Reshaping a nanobody against arsenate reductase

The target, arsenate reductase: MLKIYGIKNCNSMKKAFDALNAKGLSYEFHDYKKQGIDAKTLQDWLEKIGAETILNKKGTTWRKLSPEQQAFALTSEANLIETIIAQPSLIKRPVLKTSEGYVVGFDEAAYQQLSS

The starting binder, a nanobody: QVQLQESGGGLVQAGGSLRLSCTTSGFTDNIELLSWFRQAPGEEREFVGAINRKDGNTYYADSVKGRFTISRDNAKNTFYLQMNSLKTEDTAVYYCAALKVISRTPGGIDREWYWGQGTQVTVSS

In silico complex, binder last:
Amino acid sequence: MLKIYGIKNCNSMKKAFDALNAKGLSYEFHDYKKQGIDAKTLQDWLEKIGAETILNKKGTTWRKLSPEQQAFALTSEANLIETIIAQPSLIKRPVLKTSEGYVVGFDEAAYQQLSS
Amino acid sequence: QVQLQESGGGLVQAGGSLRLSCTTSGFTDNIELLSWFRQAPGEEREFVGAINRKDGNTYYADSVKGRFTISRDNAKNTFYLQMNSLKTEDTAVYYCAALKVISRTPGGIDREWYWGQGTQVTVSS
Repeated sequence: MLKIYGIKNCNSMKKAFDALNAKGLSYEFHDYKKQGIDAKTLQDWLEKIGAETILNKKGTTWRKLSPEQQAFALTSEANLIETIIAQPSLIKRPVLKTSEGYVVGFDEAAYQQLSS
Repeated sequence: QVQLQESGGGLVQAGGSLRLSCTTSGFTDNIELLSWFRQAPGEEREFVGAINRKDGNTYYADSVKGRFTISRDNAKNTFYLQMNSLKTEDTAVYYCAALKVISRTPGGIDREWYWGQGTQVTVSS
């Protein structure tokens, strides 16, 4: 079972949904805005994927954080998790969980290789 | 409360080195982070680097990685920013800061930042 995480009404999410639907693949959608994200999921992602890949420093949510908030987030895993739970828009989107691992961001080649 | 004082700022040529010091005094209990920030004229303050009090790990902004190093002398209640290979874009007022845990409740942890007055660093070409 595929699970896709993100925020609705985002260009990369629309591309991901279109790609999955075009292949007829079943998936569960986790909407960060409605459901948030929990610490255990983030701990797993940080271990398996890494902070550099998960954290969206290019987006407006990161840029709107004060320098103090940015410093706090970068100085331990616990602080990063606390920061992301407060503002899940800091996670790159989509995050696609497959039986074989994770695809972070929309990657057309990776989505084309998915199978049911 | 905790008081912080920077020293060691000044004028240096590009490619040179400078070491800033930050002395902490007063109520230093429960400090979680010791950090350096900087602010260039007309720009917003930006994070430079930090040391985590608990584990001693250091963290740096991408713009200074490999050139700047944070270290600490607990006996002197002082932490340092060693700045090497300085560039003109490093010109700024540098601030040291401390993040303290003020209270812990089941609902969360309250924290406050405390700031030094700043020291000017000017890198000439």

Residues are numbered sequentially along each chain, not by an antibody scheme. The site is a mostly helical stretch of the target, where nonpolar P67, A71, F72 and L74 lie among polar T75, S76 and N79 and acidic E68 and E82. The binder meets it with all three CDR loops and with framework residues F37, R45, F47 and W115.

Every structure and outcome here comes from computation, and none from an assay. Each step makes one or more replacements in the running best, initially the starting binder, and is judged against it.

Step 1. Incorporating L33Y is predicted to reduce affinity sharply. L33, in CDR1, rests against target T75, whereas the tyrosine variant finds no reliable placement. A long ring tipped with a hydroxyl may fit poorly in a space that suits leucine. L33 stays.

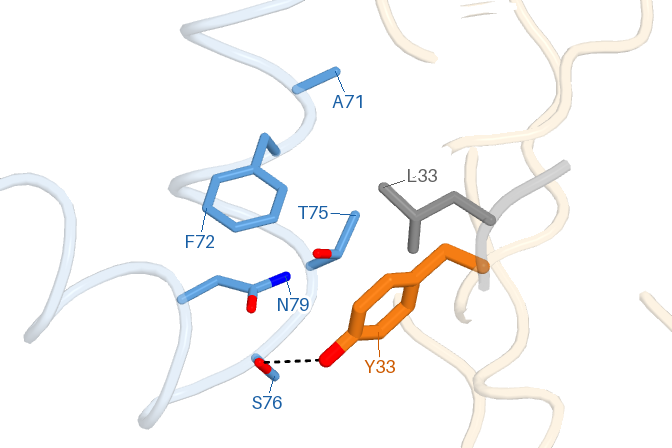
L33Y beside target F72, T75 and N79, with the old side chain gray, the new one orange and target residues blue. Here and below, any dashes link polar atoms that lie close in one sampled model; some don't hold up in repeat predictions, and the text doesn't count them.

Step 2. Here's the deal with the N52L variant: it is predicted to bind worse. N52, in CDR2, hydrogen-bonds to the backbone of target T75. Leucine is similar in size but has no polar group to make that bond, a plausible cause, although the variant's pose is uncertain. Asparagine is kept.

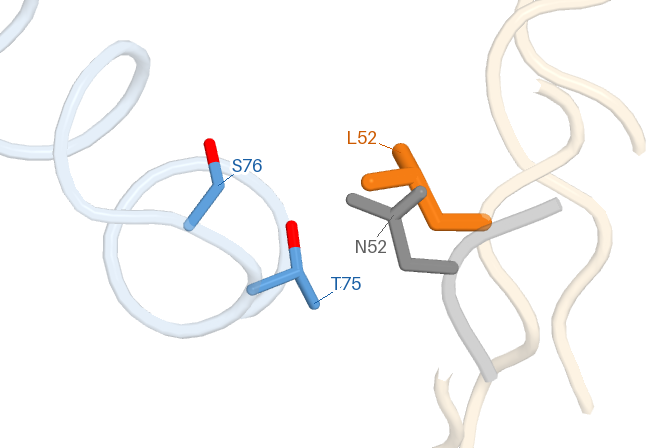
N52L beside target T75 and S76.

Step 3. If L33W/Y59L is introduced, binding is expected to weaken. L33 touches target T75, and Y59 of CDR2 lies against target L74 and T75. Tryptophan may crowd this patch, or leucine may cover too little of it. Without a dependable pose the cause stays open, and both are dropped.

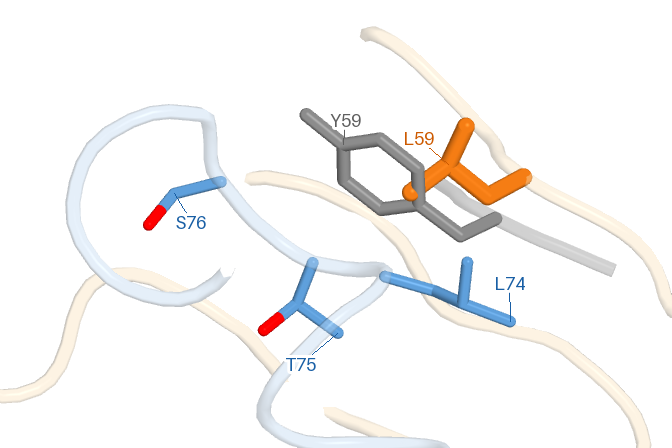
Y59L beside target L74, T75 and S76.

Step 4. The prediction for L33I/R111L/W113Y is affinity-reducing. In CDR3, R111 leans on target F72 and forms a salt bridge with target E82, while W113 covers target E68 and A71. Leucine removes the charge, tyrosine shrinks the ring, and isoleucine moves the branch at 33 closer to the backbone. The new contacts are unresolved, no single replacement can be blamed, and none is kept.

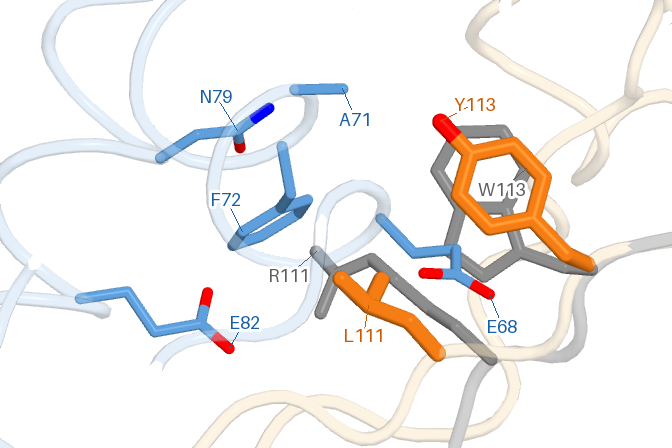
R111L/W113Y laid onto the earlier design's pose, near target E68, A71, F72 and E82.

Step 5. Incorporating G107S/R111F lowers predicted affinity. G107, in CDR3, has no stable contact with the target, though serine could restrict how the loop bends. Phenylalanine at 111 could in principle pack against target F72, but cannot pair with target E82. The variant has no clear binding pose and is set aside.

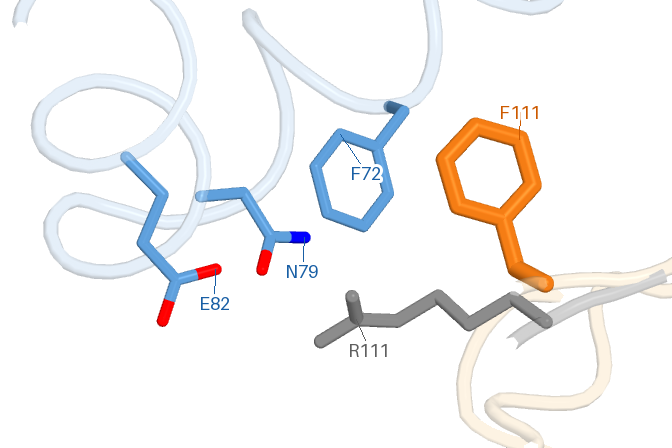
R111F beside target F72, N79 and E82.

Step 6. With the E32D variant, the story is that modelled binding stays about the same. E32, in CDR1, hydrogen-bonds to target N79. Aspartate keeps the charge but is one carbon shorter and holds no lasting contact, which suggests that this bond contributes little here. The running best retains E32.

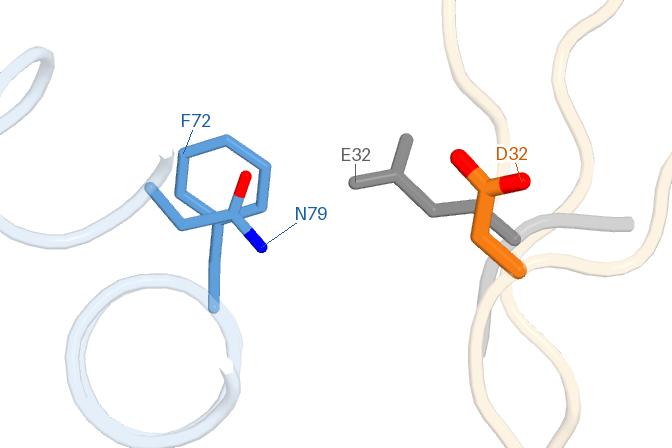
E32D beside target F72 and N79.

Step 7. If L33K is introduced, binding is predicted to weaken greatly. Leucine's contact with target T75 gives way to a complex that cannot be modelled with confidence. Lysine is slender, so the likely problem is the cost of taking its charge out of water. It is not adopted.

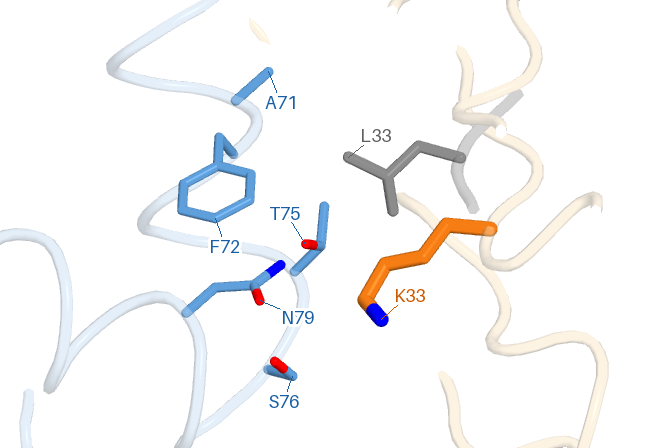
L33K beside target A71, F72 and T75.

Step 8. The computed verdict on D55T/Y59E/I109T is affinity-enhancing. Glutamate at 59 lies against target L74 and T75, as tyrosine did. Positions 55 in CDR2 and 109 in CDR3 make no consistent contact before or after. Elsewhere, binder D62 gains a salt bridge with target K57, while binder N52 loses its bond to the backbone of target T75. The new bridge may help, but the contacts do not reveal which replacement matters. All three enter the running best.

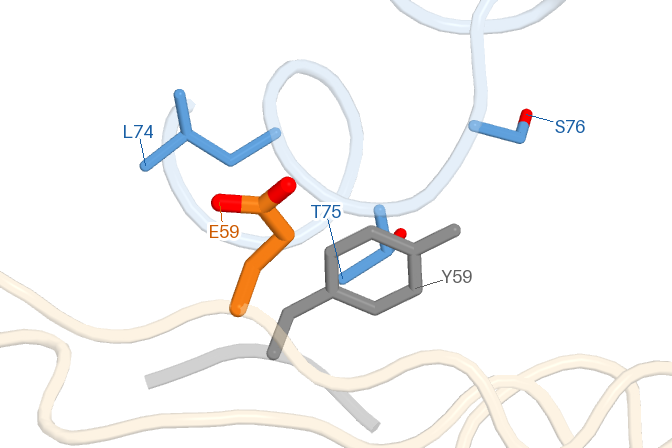
Y59E beside target L74, T75 and S76.

Step 9. Incorporating L33I/W113M is expected to cut affinity severely. Isoleucine changes the shape of the side chain facing target T75, and flexible methionine replaces the flat ring over target E68 and A71. No trustworthy pose emerges. Both variants containing L33I have lost ground, hinting that hydrophobicity alone is insufficient at 33, but neither isolates it. The pair is discarded.

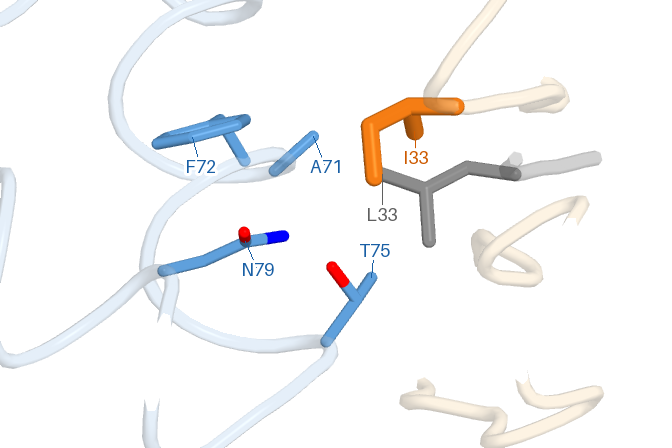
L33I beside target A71, F72 and T75.

Step 10. Here's how the E32R/L99I variant fares: predicted binding is far worse. Arginine reverses the charge of the residue bonded to target N79, and isoleucine alters the branching of L99, a CDR3 residue resting on target F72. Either could disturb this part of the interface, but the variant's placement is too uncertain to tell. Neither is carried forward.

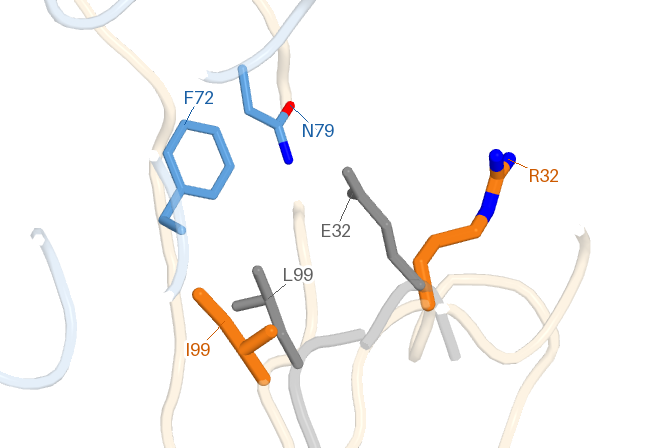
E32R/L99I beside target F72 and N79.

Step 11. If L33R is introduced, modelled binding weakens drastically, and no convincing pose remains. Arginine puts a long, charged side chain where leucine met target T75. Taken with tyrosine and lysine, it suggests a snug space that needs a compact, nonpolar occupant. Leucine stays.

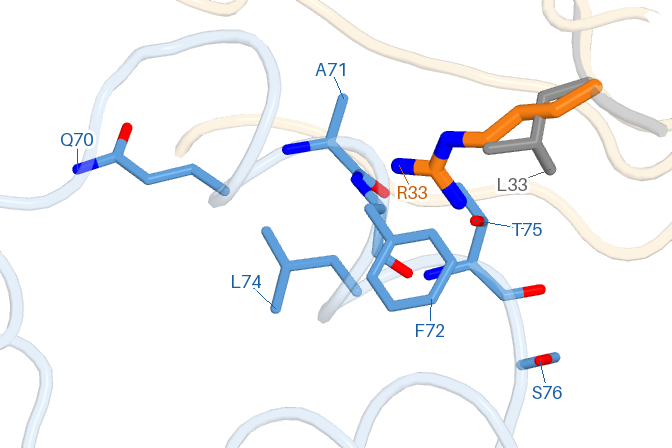
L33R laid onto the earlier design's pose, near target A71, F72, L74 and T75.

Step 12. The prediction for E59Y/R111K is affinity-enhancing. Position 59 returns to tyrosine and still touches target L74 and T75. Lysine at 111 keeps the contact with target F72 but gives up the salt bridge to target E82. Other CDR3 residues now engage: R104 hydrogen-bonds to target N79 as binder E32 lets go of it, and T109 meets target F72 while bonding through its backbone to target E82.

The gain could reflect a better seated loop, the restored ring, or both. The running best becomes the starting binder with D55T/I109T/R111K.

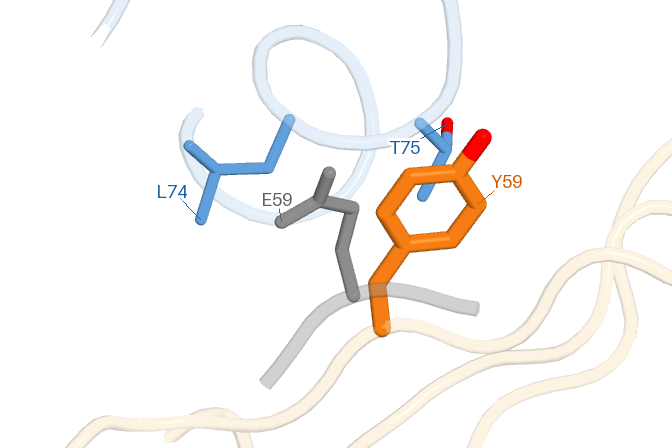
E59Y beside target L74 and T75.

Step 13. Incorporating W113Q boosts predicted affinity. Tryptophan covered target E68 and A71, whereas glutamine only grazes E68, and the binder shifts. Its L33 moves from target T75 to F72, and its E32 regains the bond to target N79. In the framework, F47 picks up target P67, while F37 loses target P67 and A71.

This replacement comes alone, so it earns the credit and joins the running best. Perhaps the bulky ring held the binder away from a better fit: a residue can make contacts and still be in the way.

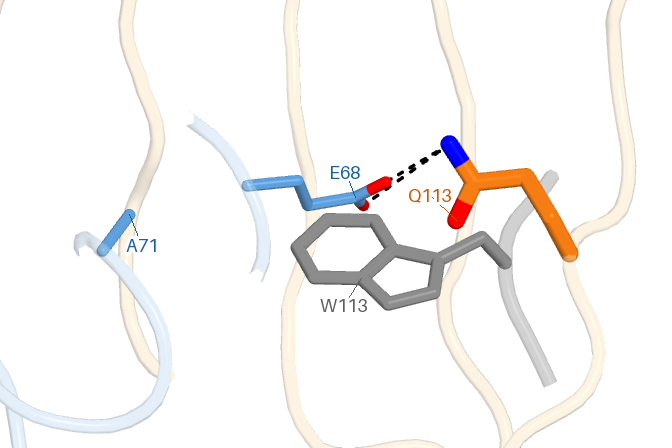
W113Q beside target E68 and A71.

Step 14. Here's the deal with E32W/S35H/Q113N: it is expected to bind far worse. E32 now touches target F72 as well as bonding to target N79, and tryptophan swaps its carboxylate for a large ring. Histidine adds bulk at 35, a CDR1 position with no regular target contact, and asparagine shortens a side chain that scarcely reaches target E68. Crowding in CDR1 is plausible, but the pose is unresolved. None is retained.

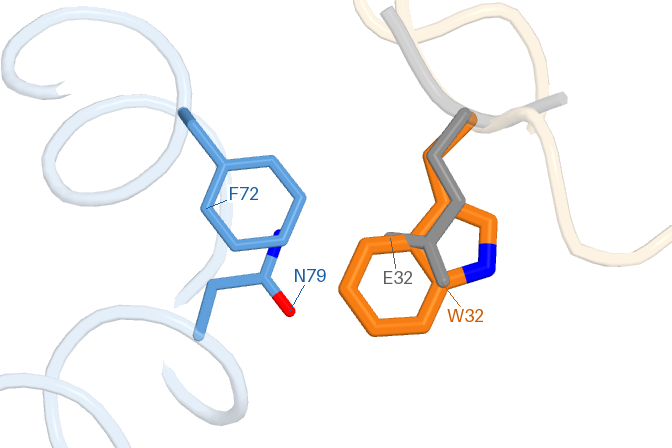
E32W laid onto the earlier design's pose, near target F72 and N79.

Step 15. If N52E/N57R/T58S is introduced, computed binding falls steeply. In the running best, CDR2 gathers around target T75: N52 and N57 both touch it and hydrogen-bond to it, N57 to its backbone, while T58 just brushes it. Longer, charged side chains probably disrupt these close bonds, although no firm pose confirms this and the effect of T58S cannot be separated. The loop stays as it was.

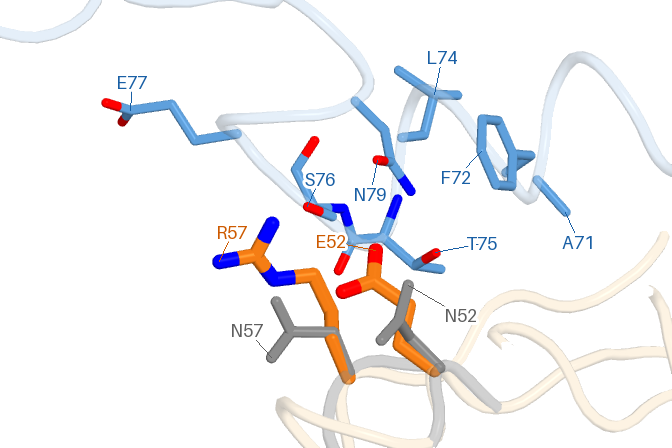
N52E/N57R laid onto the earlier design's pose, near target L74, T75 and S76.

Step 16. The computed verdict on L33Y/T55Q is strongly affinity-reducing. L33 now sits against target A71 and F72, while T55 bonds to the backbone of target T75 and touches target S76. The variant cannot be placed reliably. Tyrosine alone was costly at 33 earlier and may be again, and glutamine may be too long to reproduce threonine's bond. Both are left out.

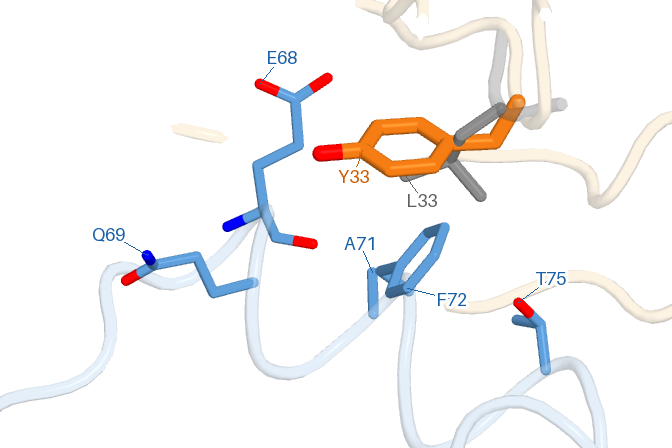
L33Y laid onto the earlier design's pose, near target A71, F72 and T75.

The overall best is the design from step 13, carrying D55T/I109T/R111K/W113Q. It is predicted to bind far better than the starting binder, with moderate confidence in the modelled interface.

Its sequence: QVQLQESGGGLVQAGGSLRLSCTTSGFTDNIELLSWFRQAPGEEREFVGAINRKTGNTYYADSVKGRFTISRDNAKNTFYLQMNSLKTEDTAVYYCAALKVISRTPGGTDKEQYWGQGTQVTVSS

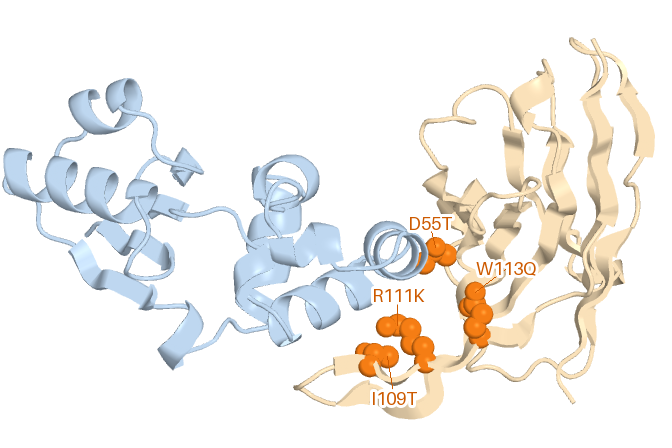
The whole final complex, with the target pale blue, the binder pale orange and side chains that differ from the start as orange spheres.

The predictions favor a binder that surrounds target F72 with aliphatic surface, supplied here by L33, L99, V101 and the stem of K111. Leucine at 33 is the clearest preference. Around target T75 and S76 they favor short, neutral hydrogen-bonding side chains, as in binder N52, T55 and N57. The binder's aromatic F37, F47 and Y59 cover the target helix from P67 to L74. At the polar edge, binder E32 and R104 bond to target N79, and R104 pairs with target E82. The roles of F37, F47, V101 and R104 rest on modelled contacts alone, since they are never replaced.

The predictions also favor glutamine over tryptophan at 113. They disfavor rings or positive charges at 33 and leucine at 52. Less certainly, because the evidence comes from combined replacements, they disfavor large side chains at 32, charges at 52 and 57, and purely hydrophobic residues at 111.